The target was RelE, an addiction module toxin from Hyphomicrobiales, and the sequence used may represent a single domain of it. Its binding site combined a helical stretch with neighbouring loops.

Target sequence: MKLVWTARAKADLRAIALYVADFSPTAALALVRRLRSAAAQLVDYPHSGRAGRVEETRELVVAGTSYILPYRVRDGRVEILAVLHASRQWPGQL

The binder was a nanobody, which began as: ELQLVESGGGLVQAGGSLTVSCAASGDTVDYIVMGWSRQAPGKERELVAEIFDDGTINYADTVKGRFTISRDNAKNTLYLQMNSLKPEDTAMYYCAALYEYRGILKIHWGQGTQVTVSG

All structures and effects on binding were computed rather than measured. Residues are numbered sequentially along each chain, without an antibody numbering scheme.

In the starting model, target F23 lay among binder V33, L47, A96, L98, I107 and W109, and binder R45 formed a salt bridge with target D22. CDR2 met target S24, T26 and A27, while CDR3 reached target Y19, S66, Y67, H85 and S87. Each candidate was built on the current lead, initially this design, and compared with it.

The first candidate combined T28->G in CDR1 with I104->V in CDR3, and predicted affinity was essentially unchanged. Position 28 had no lasting contact with the target in either form. Valine, one carbon smaller than isoleucine, grazed target H85 and S87 just as its predecessor had. The starting design remained the current lead.

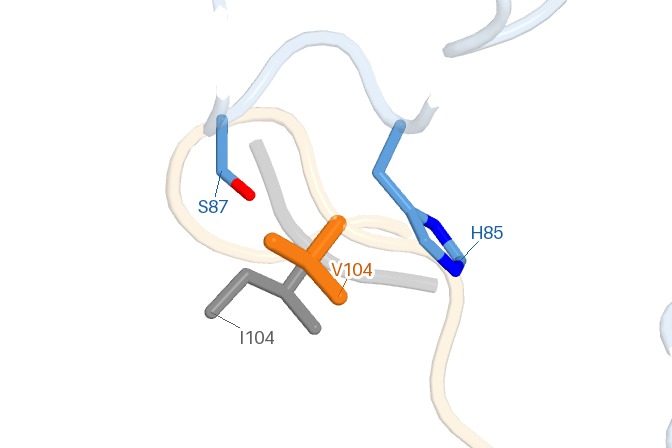
I104->V beside target H85 and S87, with the old side chain in gray, the new one in orange and target residues in blue. Each close-up shows one of several predicted models, with close polar atoms joined by dashes; the discussion ignores those that don't recur across predictions.

With E50->N in CDR2 and G103->L in CDR3, the modelled interaction became much weaker. Binder E50 had hydrogen-bonded to target S24 and T26, and the G103 backbone to target H85 and S87, but the candidate could not be placed reliably. Asparagine may have been too short to replace glutamate, or leucine may have strained a backbone shape suited to glycine.

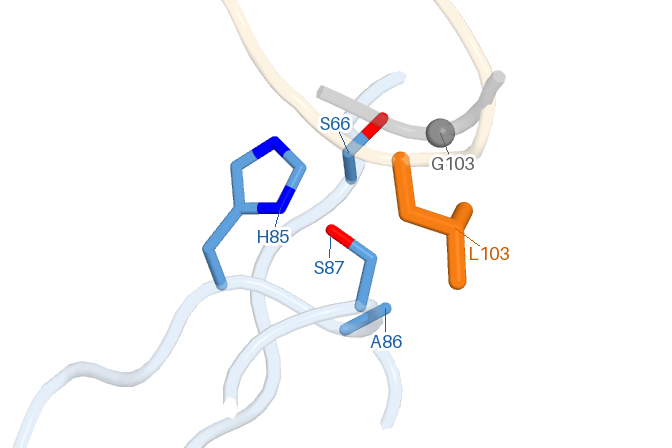
G103->L near target S66, H85, A86 and S87, with the candidate laid onto the earlier pose.

Pairing F52->G in CDR2 with I104->V was predicted to be severely damaging, and no dependable binding geometry emerged. The ring of binder F52 had rested against target T26 and A27, a surface that glycine has no side chain to cover. Since I104->V had already been tolerated, loss of the ring was the likelier cause.

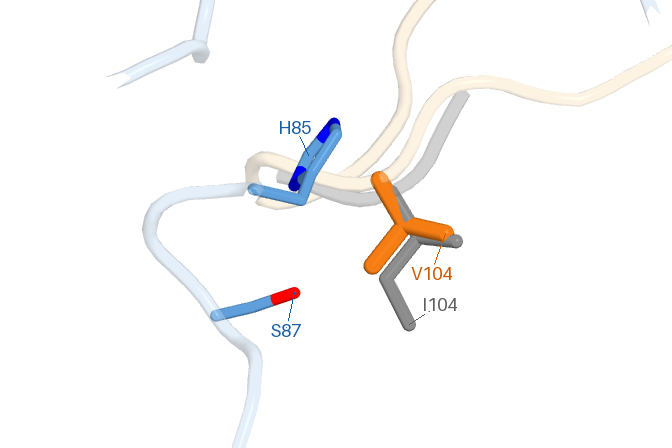
I104->V with target H85 and S87.

When E100->Q in CDR3 accompanied I104->V, predicted affinity held about level. The hydrogen bond from binder E100 to target S66 gave way to glancing contact with G64, T65 and S66, while binder V104 brushed target S66, H85 and S87. Binder G103 also lost its backbone hydrogen bond to target H85. Neither bond therefore appeared essential, although the candidate was not adopted.

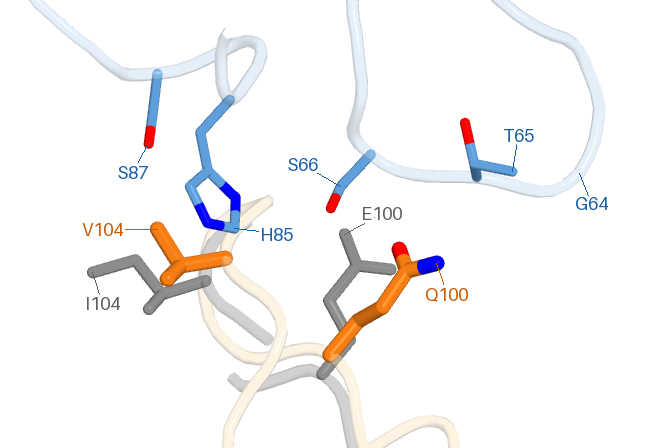
E100->Q and I104->V among target G64, T65, S66, H85 and S87.

A candidate carrying M34->W in CDR1 and I104->L showed a decrease in predicted affinity. Binder M34 had lightly touched target F23, whereas tryptophan made no stable contact. Leucine at 104 still grazed target H85 but no longer S87. The bulky indole may have disturbed the nanobody's own packing, though its effect could not be separated from that of leucine's different branching.

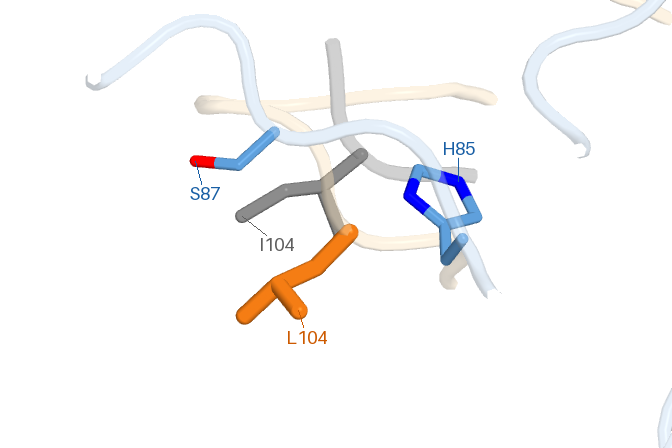
I104->L beside target H85 and S87.

The combination of Y31->I in CDR1 with I104->V was predicted to be tolerated, without displacing the current lead. Neither tyrosine nor isoleucine at 31 engaged the target. Binder V104 added target R88 to its faint contacts with H85 and S87, apparently too marginal an addition to matter.

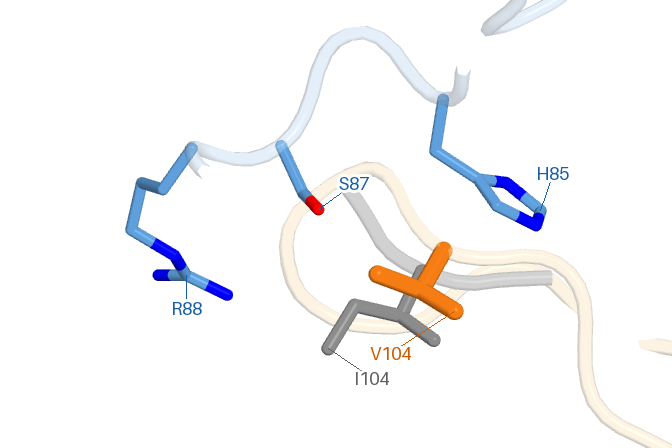
I104->V with target H85, S87 and R88.

After G35->F in CDR1 and E100->T, predicted affinity fell sharply, and the binder's placement became uncertain. Binder G35 had sat at the edge of target F23, so a phenyl ring there may have competed for the space that the target's ring needed. The glutamate bonded to target S66 was also replaced, but the earlier tolerance of glutamine made crowding the more plausible explanation.

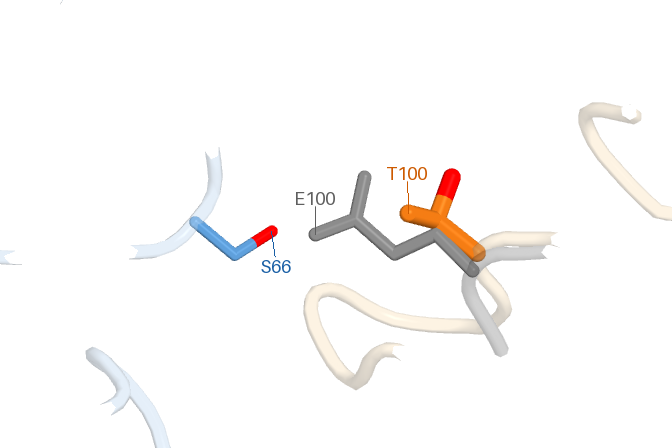
E100->T near target S66, with the candidate superimposed on the earlier pose.

With D53->N in CDR2 and I104->V, the modelled interaction grew stronger, and this candidate became the current lead. Position 53 made no persistent target contact before or after, and position 104 still only skimmed target H85 and S87. Valine had brought no gain in other pairings, which hinted that removing the charge at 53 helped, but the contacts did not explain the result.

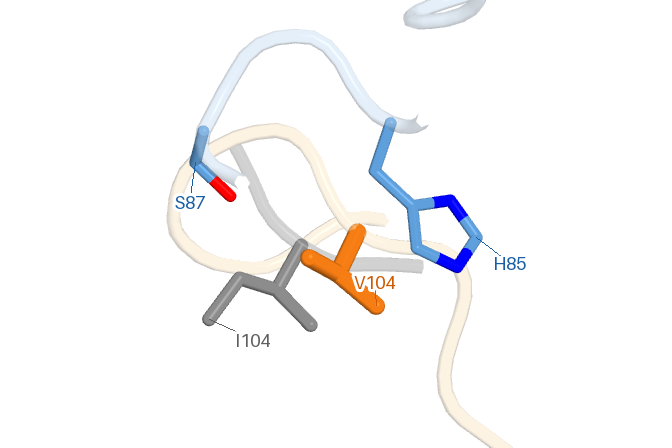
I104->V next to target H85 and S87.

Introducing I32->Q in CDR1 together with E100->I increased predicted affinity, and both substitutions were carried forward. Binder Q32 just reached target G64, where isoleucine had made no steady contact. Binder I100 packed against target S66 in place of the glutamate's hydrogen bond. A nonpolar side chain is cheaper to withdraw from water than a carboxylate, which may have suited this uncharged loop, although either substitution could have contributed.

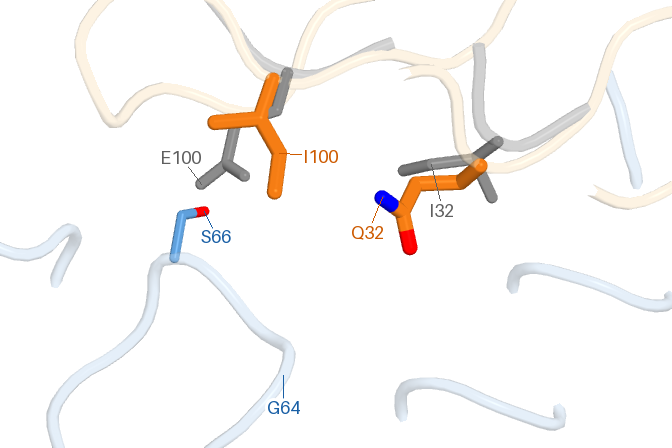
E100->I and I32->Q with target G64 and S66.

The substitutions V33->T in CDR1 and A96->P in CDR3 were predicted to be highly damaging. Both original residues had pressed against target F23, and the candidate had no well-defined bound position. Threonine resembles valine in shape but would bring a hydroxyl to the nonpolar ring, while proline restricts the backbone and removes an amide hydrogen. Either could have spoiled the pocket.

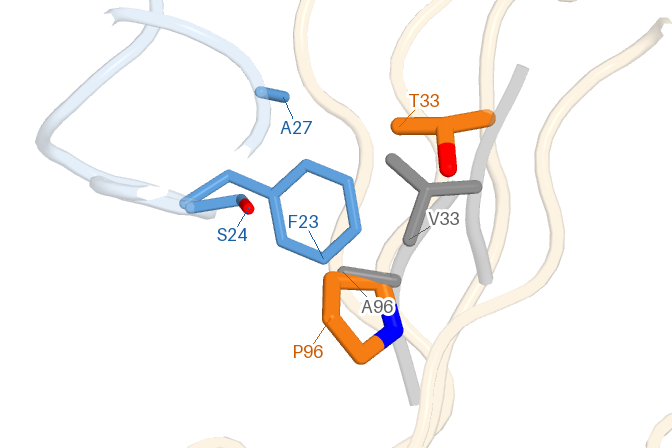
V33->T and A96->P near target F23, S24 and A27.

Within CDR2, F52->A and D54->S together made the modelled interaction far weaker. Alanine failed to keep the phenylalanine's packing against target T26 and A27, and position 54 had no settled contact in either form. Binder V104, which fitted against target H85 in the current lead, lost that packing too. As with glycine, the result suggested a need for bulk at 52, though D54->S may have shared responsibility.

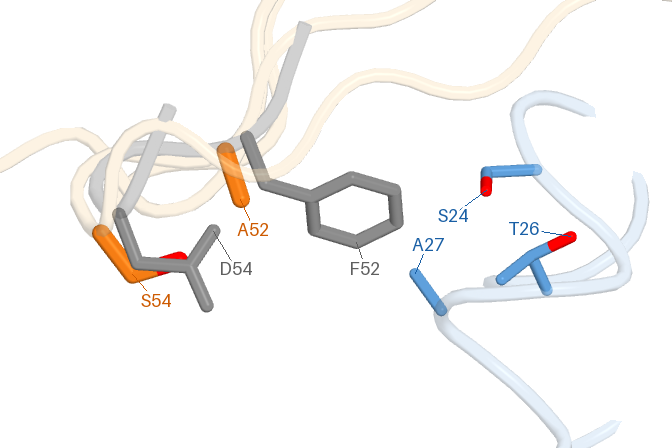
F52->A and D54->S with target S24, T26 and A27.

For the candidate bearing V33->M and V104->T, predicted affinity dropped steeply. The binder's valines had packed against target F23 and H85, respectively, and no credible complex was obtained without them. Methionine may have been too long for the space beside F23, while threonine made a nonpolar contact residue polar. Their separate effects remained unknown.

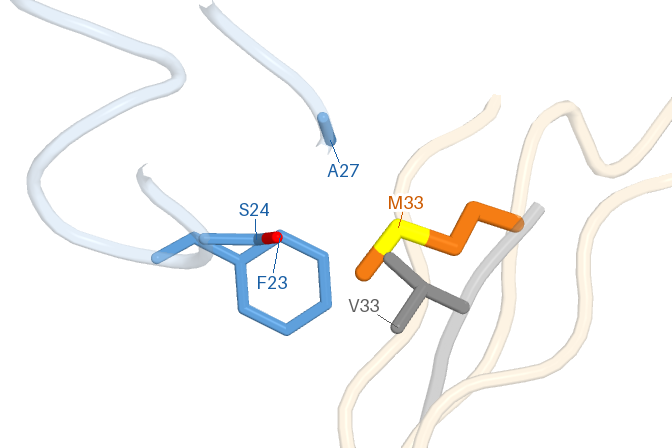
V33->M beside target F23, S24 and A27.

In CDR1, T28->G and D30->S were predicted to be advantageous, and both entered the current lead. Neither position held a target contact before or after, so the interface offered no direct explanation. T28->G had earlier been part of a neutral pair, making the removal of aspartate a possible cause, perhaps through altered charge or loop conformation.

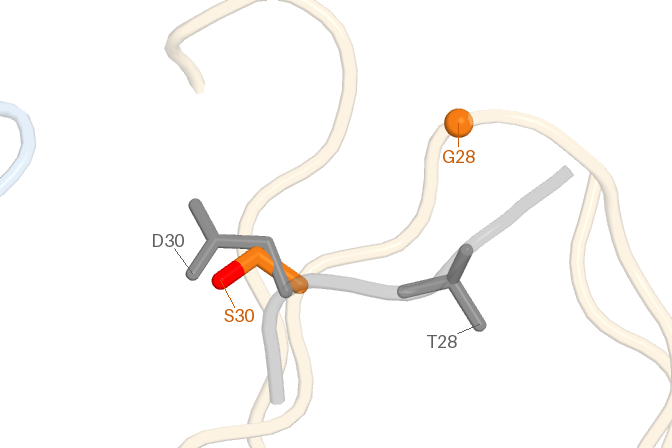
T28->G and D30->S, with the old binder laid onto the new pose and no target residue near enough to draw.

Applying Q32->I and I100->E restored two starting residues and decreased predicted affinity. The light touch of binder Q32 on target G64 disappeared, and position 100 exchanged packing against target S66 for a hydrogen bond. Binder G103 also regained its backbone hydrogen bond to target H85. Recovering these bonds evidently did not compensate, which supported keeping Q32 and I100 as a pair.

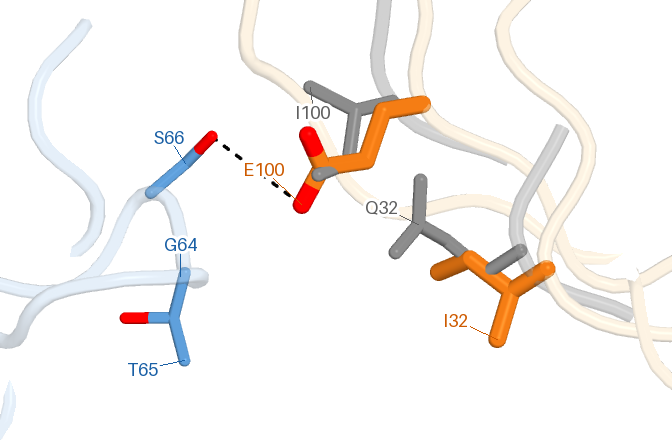
I100->E and Q32->I with target G64, T65 and S66.

When I100->E was combined instead with D54->S, the modelled interaction weakened greatly. Glutamate again hydrogen-bonded to target S66 where isoleucine had packed, and position 54 remained without a stable target partner. This fitted a preference for isoleucine at 100, but the contacts did not account for the larger loss. D54->S may have carried an indirect cost.

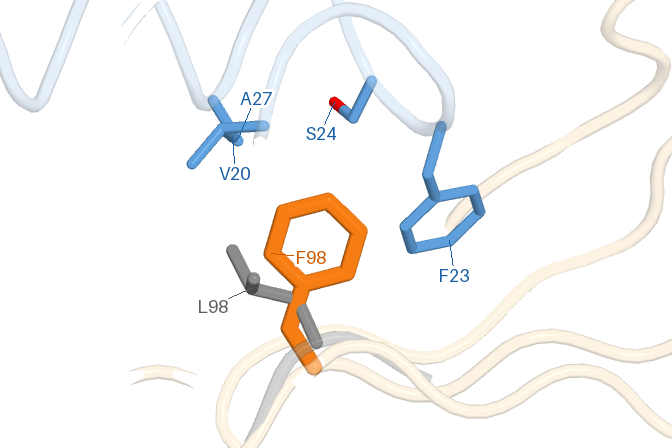
L98->F near target V20, F23, S24 and A27.



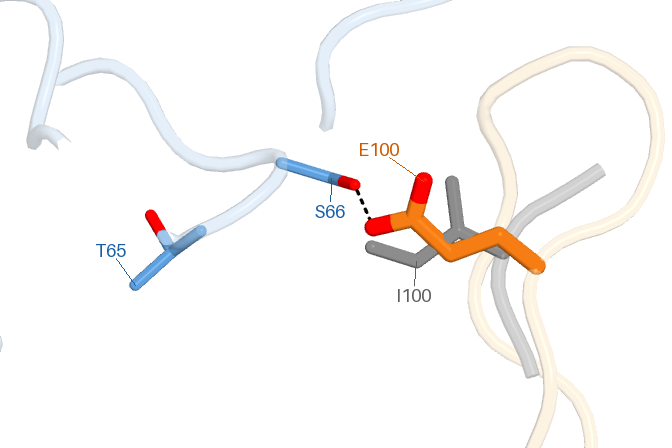
I100->E beside target T65 and S66.

The pairing of G35->P with E50->S caused a large decrease in predicted affinity and left the binding geometry unresolved. Proline may have distorted the binder strand beside target F23, while serine was probably too short to reproduce glutamate's hydrogen bond to target S24. Neither substitution was examined alone.

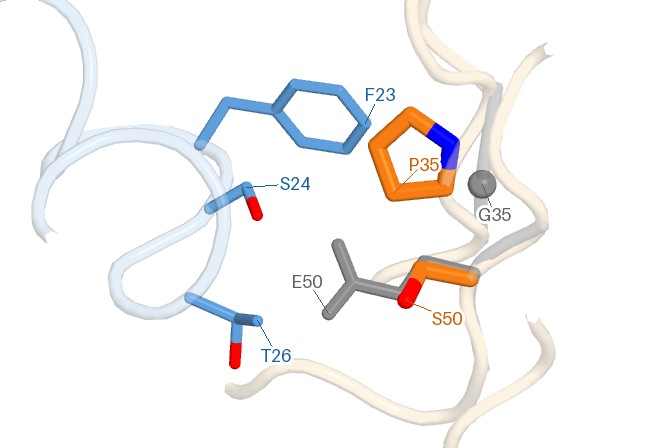
E50->S and G35->P near target F23, S24 and T26, with the candidate laid onto the earlier pose.

One further candidate, tried directly after the reversion of positions 32 and 100, carried E50->Y and L98->F and was predicted to be very damaging. Binder E50 had hydrogen-bonded to target S24, and L98 in CDR3 had nestled against target V20 and F23. No reliable complex emerged, perhaps because the larger aromatic side chains overfilled an already close fit.

The best design overall carried T28->G, D30->S, I32->Q, D53->N, E100->I and I104->V. Its interface was modelled with confidence, and its predicted interaction was far stronger than that of the starting nanobody.

Final sequence: ELQLVESGGGLVQAGGSLTVSCAASGDGVSYQVMGWSRQAPGKERELVAEIFNDGTINYADTVKGRFTISRDNAKNTLYLQMNSLKPEDTAMYYCAALYIYRGVLKIHWGQGTQVTVSG

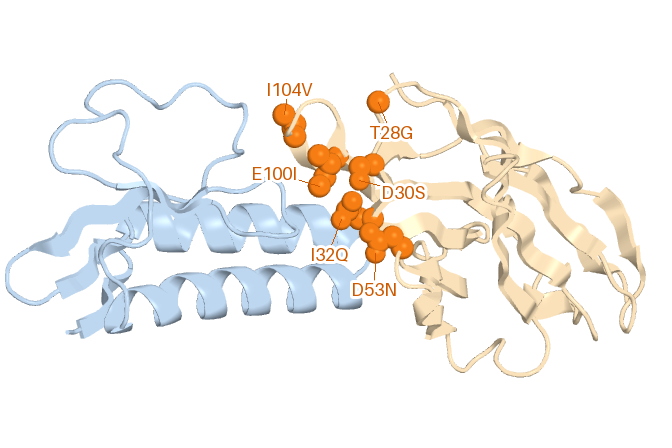
The final complex, with the target in pale blue, the binder in pale orange and side chains that differ from the start as orange spheres.

The predictions favored a binder that enclosed target F23 in a close-fitting nonpolar pocket of V33, L47, A96, L98, I107 and W109, with glycine left at 35. Around it, the preferred binder kept a positive R45 for target D22, a long hydrogen-bond acceptor in E50 for target S24, and an aromatic F52 over target T26 and A27. In CDR3, the aliphatic I100, V104 and L105 lay against target S66, H85 and Y67, respectively, while backbone hydrogen bonds joined binder R102, L105 and I107 to target S87, H85 and Y19.

Every predicted gain included replacing an acidic binder residue, at 30, 53 or 100, but always alongside another substitution, and the pattern did not extend to D54. The changes to avoid, likewise inferred from pairs, were added bulk, polarity or proline around the F23 pocket, a small side chain at 52, replacement of E50 or G103, and a return to glutamate at 100.